# A nanobody at the edge of a glyoxalase

An aspartate sits on a strand of this glyoxalase from Actinomycetota, offering its carboxylate to a cluster of hydroxyl groups on a designed nanobody. Beside it lies a small nonpolar patch of valine, isoleucine and alanine. All structures and binding effects described here are inferred by computation, not observed in experiments.

The target sequence: MQISRQVVVFDAPDLTAESDFWAGVMKGVVDKEDDWHMVIVDGKARIGVQLAPDHVRPQWPGGPERQQIHLDLYVDDLTAAQNEVTALGATLLQAADDPEAKGSFQVYADPAGHPFCLCLLRP

The starting nanobody, 125 residues long: QVQLVESGGGLVQTGGSLRLSCAASGRSISKYLMGWFRQAPGKEREFVSSITRSGSVTFYANSVKGRFTISRDNAKNTVYLQMNSLKAEDTAVYYCAAIIPWFSLELDEEDVDYWGQGTQVTVSS

In silico complex, binder last:
Amino acid sequence: MQISRQVVVFDAPDLTAESDFWAGVMKGVVDKEDDWHMVIVDGKARIGVQLAPDHVRPQWPGGPERQQIHLDLYVDDLTAAQNEVTALGATLLQAADDPEAKGSFQVYADPAGHPFCLCLLRP
Amino acid sequence: QVQLVESGGGLVQTGGSLRLSCAASGRSISKYLMGWFRQAPGKEREFVSSITRSGSVTFYANSVKGRFTISRDNAKNTVYLQMNSLKAEDTAVYYCAAIIPWFSLELDEEDVDYWGQGTQVTVSS
Repeated sequence: MQISRQVVVFDAPDLTAESDFWAGVMKGVVDKEDDWHMVIVDGKARIGVQLAPDHVRPQWPGGPERQQIHLDLYVDDLTAAQNEVTALGATLLQAADDPEAKGSFQVYADPAGHPFCLCLLRP
Repeated sequence: QVQLVESGGGLVQTGGSLRLSCAASGRSISKYLMGWFRQAPGKEREFVSSITRSGSVTFYANSVKGRFTISRDNAKNTVYLQMNSLKAEDTAVYYCAAIIPWFSLELDEEDVDYWGQGTQVTVSS
């Protein structure tokens, strides 16, 4: 089997809230269909959002509806990236002890409650 | 299988406008990324523009950006290319294209699944 393309798809009860968030994070634009949005970055399809009216927000750090999969986003300034994602609508779930330390990461919820990490690259 | 037929080509003076149409039959274009390519005499066929299935996102080659507008009417199974401020360099056969599945709005000839027969646009000074 040869996989030619892959796209990460988020389930969300509010397509616009979720797709606007990820378009803001990825610096893209949103292609909108009735039950499906696609975040497009530099002309390429990168993130899908599928309508899920019965979506239940994941619990953090545990619970019956806990995280199953997430994105790690590697950034060069963890504090600046936190300011950007929270302004776009992310909620901080777990702070790093030292956001400037090697290997630091912080956990956030997106608008649909999907956990994701901002991870610091070494300078 | 979708069949594509272009129309609206012709002779126009520099600075003029033309509107191309691409009528589809056999299948609804609502399933396809749609696009336009063109081929000038003695040159390779080149990408002009594309539009997503819903019509909500468009993409343009740098040479036509600001002058050409792609649109679609899925109910009429038709794609359009409005060409304004035409230049001699726009002289070409224009081809409608349909793509499924799609992963990029900037297309190469190899991405295209179905071609139209083409319509001639000639821009004279």

Numbering runs sequentially along each chain and follows no antibody scheme. The nanobody's CDR2 loop meets the aspartate, target D31, while CDR3 reaches target R5, I40, G43 and A45. Each trial makes replacements in the best binder so far, called the template, and is judged against it.

## 1. L to Y at position 105

Binder L105, in CDR3, rests against target I40 and G43 and shares a backbone hydrogen bond with that glycine. The takeaway for tyrosine here is that predicted binding deteriorates sharply. The variant cannot be placed reliably, so its contacts are unknown. The larger ring may not fit where leucine does.

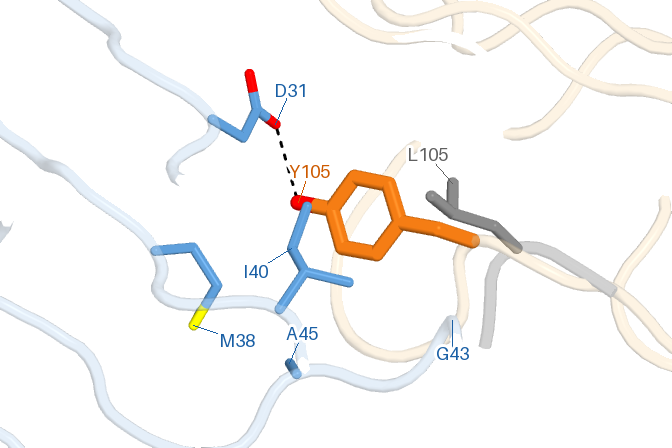
L to Y at position 105, with the old side chain in gray, the new one in orange and target residues, including I40 and G43, in blue. In every panel, a dashed line is a polar contact in that particular model; the text counts only contacts that most of the models share.

## 2. T to R at position 52

Binder T52, in CDR2, both touches and hydrogen-bonds to target D31. With arginine there, the nanobody is predicted to bind far more loosely, and no dependable pose emerges. Although arginine complements the aspartate's charge, it is probably too long for a position already so close to it.

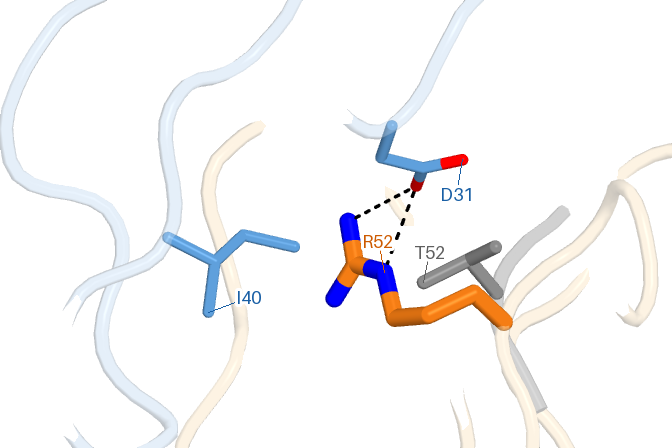
T to R at position 52, beside target D31 and I40.

## 3. T to S at position 52

Serine keeps the hydroxyl that binder T52 presents to target D31 and drops the methyl group. The modelled interface is likely far worse than the template's, and the pose is uncertain. A hydroxyl alone seems insufficient: threonine's methyl may fill space or hold the hydroxyl in line with the carboxylate.

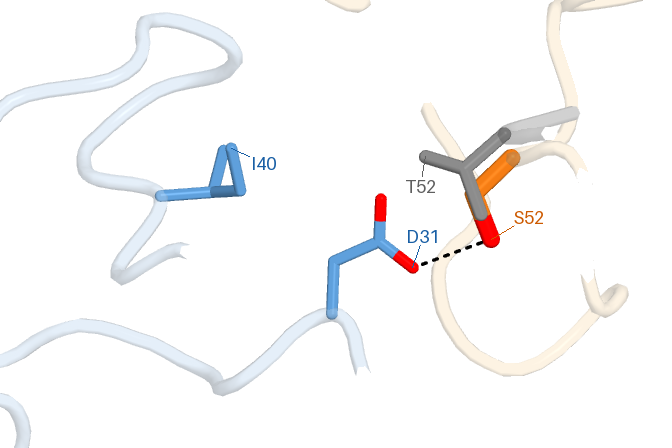
T to S at position 52, beside target D31 and I40.

## 4. S to I at position 56

Binder S56, in CDR2, hydrogen-bonds to target D31 and to the backbone of target K32. Taken alone, the isoleucine replacement is expected to tighten binding, and this variant becomes the template.

I56 lies against target K32. Both of the old hydrogen bonds disappear, as does one from binder S54 to the K32 backbone. Nonpolar contact with the lysine plausibly outweighs these losses, since exposed hydrogen bonds gain little over bonds to water.

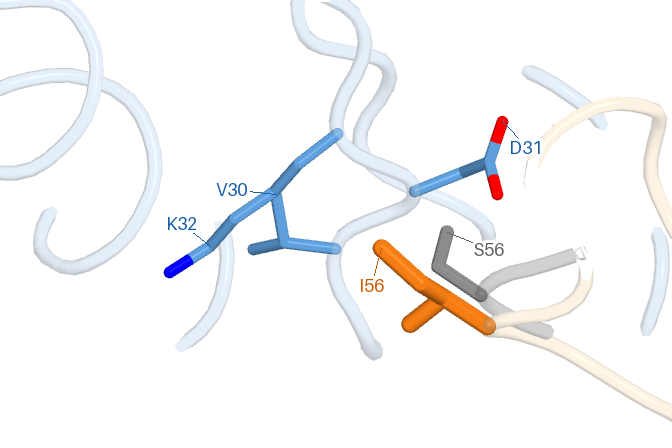
S to I at position 56, with target V30, D31 and K32.

## 5. T to S at position 52, F to L at position 103, L to V at position 105

Binder T52 engages target D31, and binder L105 covers target I40 and G43. Binder F103, in CDR3, leans on target R5 and shares a backbone hydrogen bond with target A45. Introducing the three replacements greatly decreases predicted affinity, leaving no trustworthy pose. Serine at 52 was very costly alone and could account for this, though the other changes may contribute.

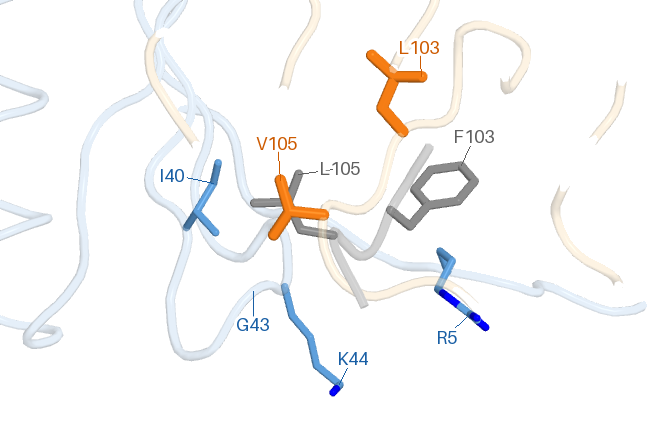
F to L at position 103 and L to V at position 105, laid onto the template's pose near target R5, I40, G43 and K44.

## 6. W to T at position 102

In the template, W102 of CDR3 sits against target I40. The upshot of placing threonine there is that computed binding deteriorates. T102 makes no lasting contact, while neighbouring F103 leaves target R5 for target M38 and A45. The small side chain apparently cannot reach the nonpolar surface that the indole covers.

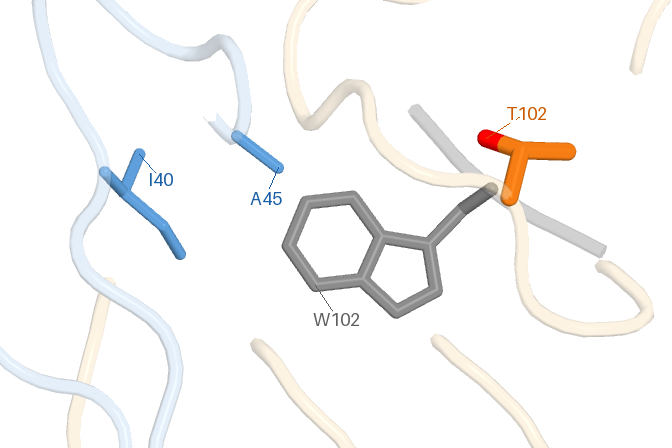
W to T at position 102, with target I40 and A45.

## 7. F to L at position 103

This time binder F103, which meets target R5 and the backbone of target A45, is replaced by itself. With leucine, the nanobody is predicted to bind much like the template, which stays in place. L103 keeps both interactions, suggesting that neither needs an aromatic ring.

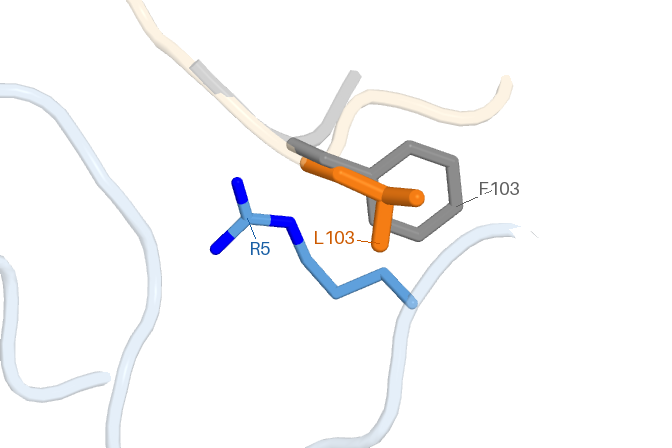
F to L at position 103, next to target R5.

## 8. T to I at position 52, I to K at position 56, L to V at position 105

Binder T52 bonds to target D31, binder I56 touches target K32, and binder L105 meets target I40 and G43. After these replacements, the computed interface is likely much poorer than the template's.

No convincing placement is found, and the effects cannot be separated. Isoleucine removes a hydroxyl from beside the aspartate, lysine brings positive charge toward another lysine, and valine has less reach than leucine.

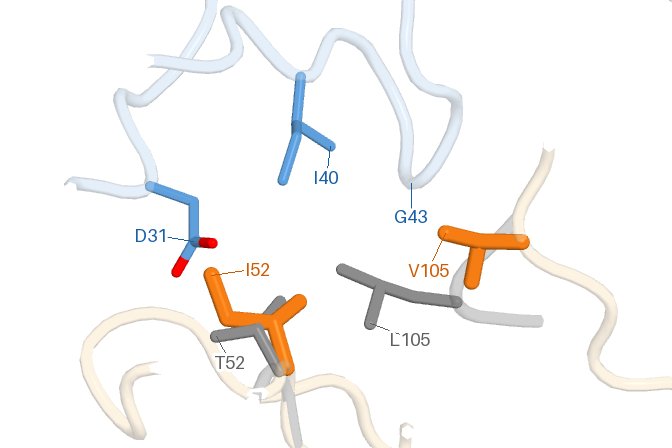
L to V at position 105 and T to I at position 52, superimposed on the template's pose near target D31, I40 and G43.

## 9. K to G at position 31

Binder K31, in CDR1, has no persistent contact with the target. On its own, the glycine variant is expected to bind about as tightly as the template, and it is not carried forward. Glycine makes no steady contact either, consistent with a position outside the interface.

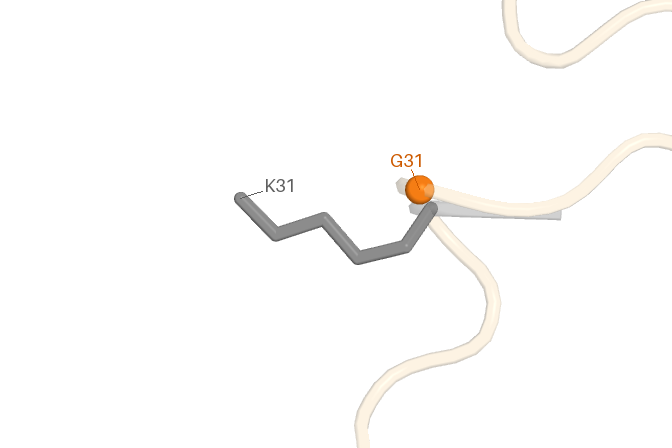
K to G at binder position 31, with no target residue near enough to draw.

## 10. S to D at position 54

Binder S54, in CDR2, hydrogen-bonds to target D31. Introducing aspartate lowers predicted affinity steeply, and the binding geometry is unresolved. The likely cause is that a hydrogen-bond donor gives way to a negative charge facing another carboxylate.

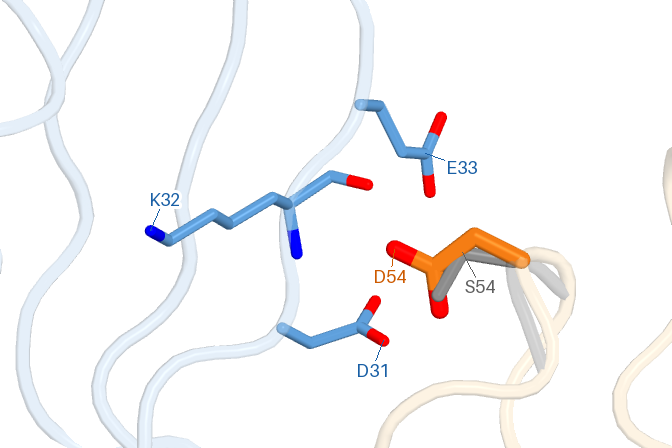
S to D at position 54, laid onto the template's pose beside target D31, K32 and E33.

## 11. I to Y at position 56, V to H at position 57, L to H at position 105

Binder I56 touches target K32, and its neighbour V57 nestles among target V29, D31 and I40. Binder L105 adjoins target I40 and G43. The takeaway for this trio is that modelled binding deteriorates severely.

The new contacts cannot be established. Bulkier, more polar rings may suit this surface poorly, but no single replacement can be blamed.

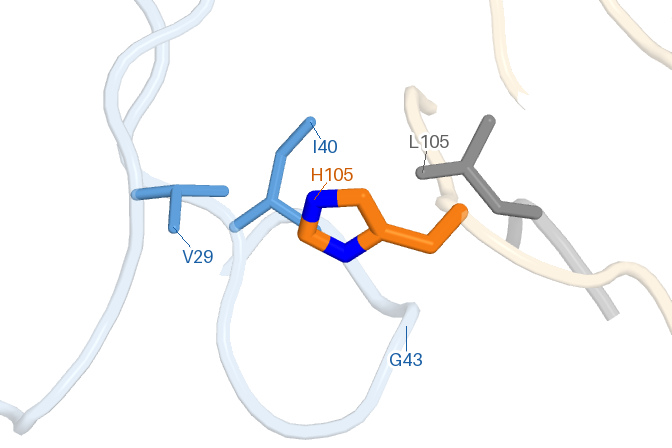
L to H at position 105, with target V29, I40 and G43.

## 12. P to V at position 101, F to L at position 103, D to K at position 108

Of these CDR3 residues, only F103 has steady contacts, with target R5 and the backbone of target A45. With all three replaced, the nanobody is predicted to bind more tightly, and it becomes the template.

L103 touches target S4 and R5 but lacks the bond to A45, while binder W102 gains a backbone hydrogen bond to target R5. V101 and K108 make no steady contact. Because leucine alone changed little in trial 7, the gain probably involves at least one of its companions, perhaps through loop shape or overall charge. The contacts do not reveal which.

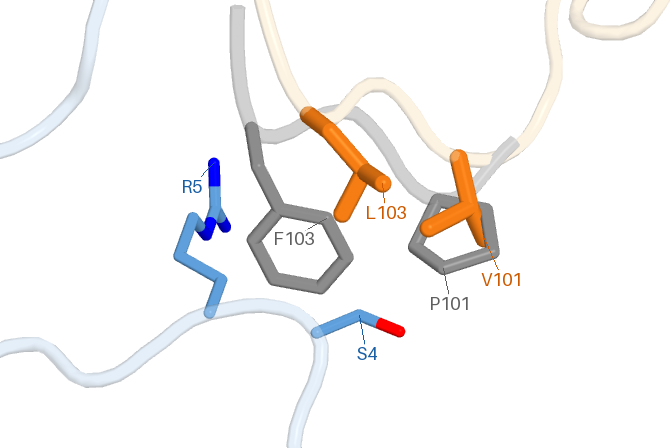
F to L at position 103 and P to V at position 101, with target S4 and R5.

## 13. F to D at position 59, L to T at position 103, L to E at position 105

Binder F59, in CDR2, lies over target G43. Binder L103 meets target S4 and R5, and binder L105 meets target I40 and G43. The variant's modelled interface is likely far worse than the template's, and no credible pose results. Placing carboxylates against a glycine and an isoleucine would carry a desolvation cost, though the share of each replacement is unknown.

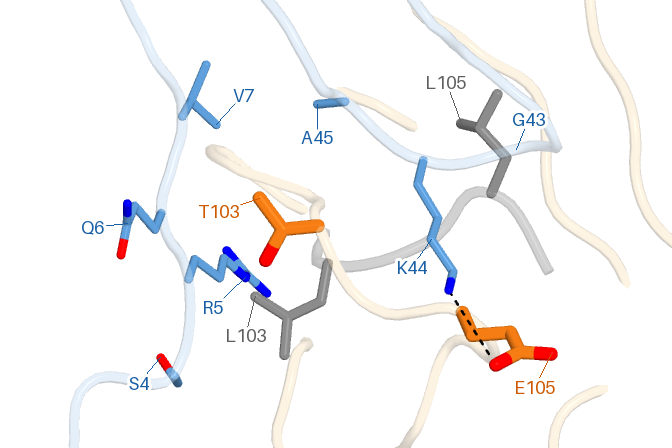
L to T at position 103 and L to E at position 105, overlaid on the template's pose near target residues including S4, R5, G43 and A45.

## 14. L to R at position 103

Binder L103 rests against target S4 and R5. Taken alone, arginine is expected to give about the same affinity, and the template keeps leucine. R103 retains the contact with S4 but loses that with R5. Phenylalanine, leucine and arginine all appear acceptable, perhaps because this side chain is partly exposed to solvent.

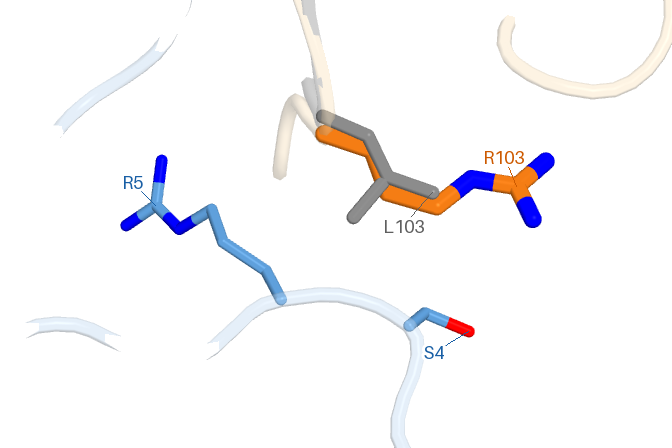
L to R at position 103, beside target S4 and R5.

## 15. L to Q at position 105

Binder L105 still contacts target I40 and G43 and bonds to the glycine's backbone. Introducing glutamine greatly reduces computed affinity.

Q105 keeps both interactions with G43 but loses I40. Elsewhere, binder L103 gains a backbone bond to target A45, and binder W102 loses its bond to target R5. Together with the tyrosine result, this suggests that position 105 needs a nonpolar side chain of suitable size against I40.

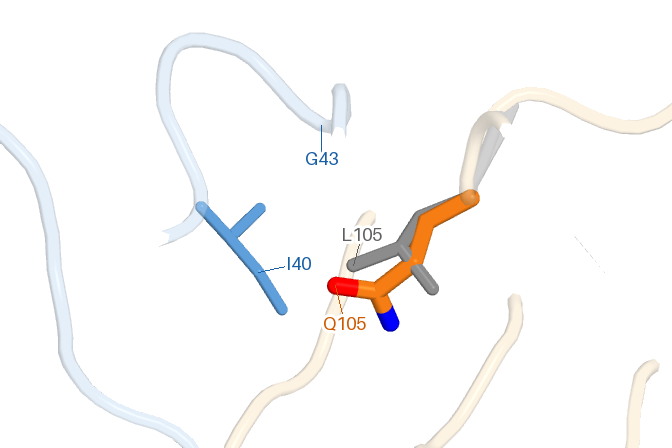
L to Q at position 105, with target I40 and G43.

## 16. W to Y at position 102

Binder W102 spans target I40 and A45 and makes a backbone hydrogen bond to target R5. The upshot for tyrosine is that predicted binding deteriorates, so tryptophan stays.

Y102 only grazes I40 and loses the other contacts. A new hydrogen bond from binder S104 to the backbone of target G43 apparently does not compensate. As with threonine, the missing breadth of the indole is the probable cause.

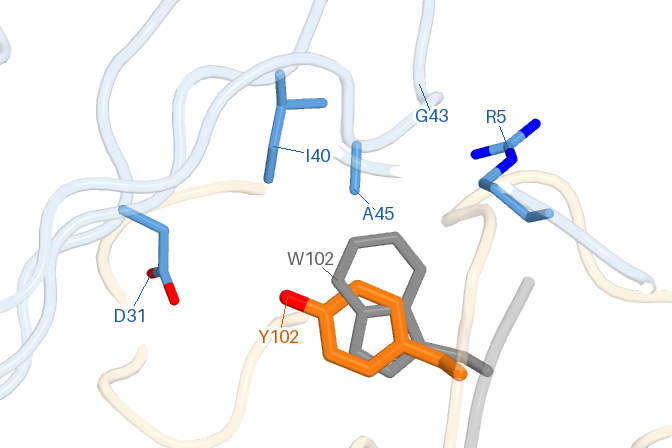
W to Y at position 102, with target residues including R5, I40, G43 and A45.

## What this target wants from a binder

The best design is the template from trial 12. It carries S to I at position 56, P to V at position 101, F to L at position 103 and D to K at position 108. It is predicted to bind far better than the starting nanobody, with moderate confidence in the modelled interface.

The final sequence: QVQLVESGGGLVQTGGSLRLSCAASGRSISKYLMGWFRQAPGKEREFVSSITRSGIVTFYANSVKGRFTISRDNAKNTVYLQMNSLKAEDTAVYYCAAIIVWLSLELKEEDVDYWGQGTQVTVSS

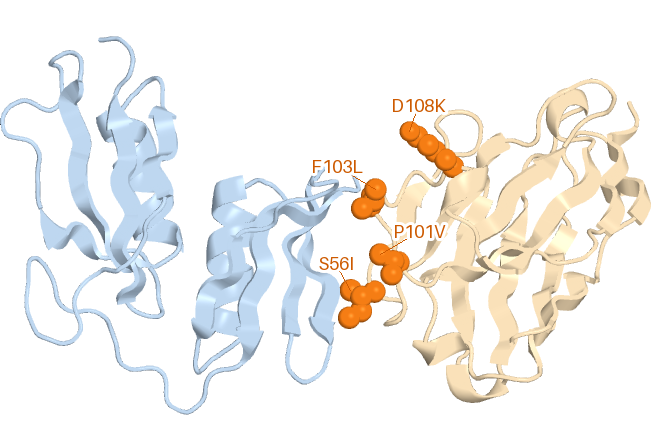
The final complex, with the target in pale blue, the binder in pale orange and the side chains that differ from the start as orange spheres.

Around target D31, the predictions favor small hydrogen-bond donors: threonine at binder position 52 and serine at 54. At binder position 56, they prefer isoleucine against target K32 to a hydrogen-bonding serine. Binder R53 forms a salt bridge with target E33, and binder V57 and F59 add nonpolar contact, although none of these three is tested alone.

Around target I40, the predictions favor a broad tryptophan at binder position 102 and leucine at 105, whose backbone also bonds to target G43. Binder position 103 is more permissive, and V101 and K108 are supported only as a set with L103. The changes to avoid are trimming or greatly lengthening the side chain at 52, placing an acid at 54, shrinking the ring at 102, and putting a polar or bulky residue at 105.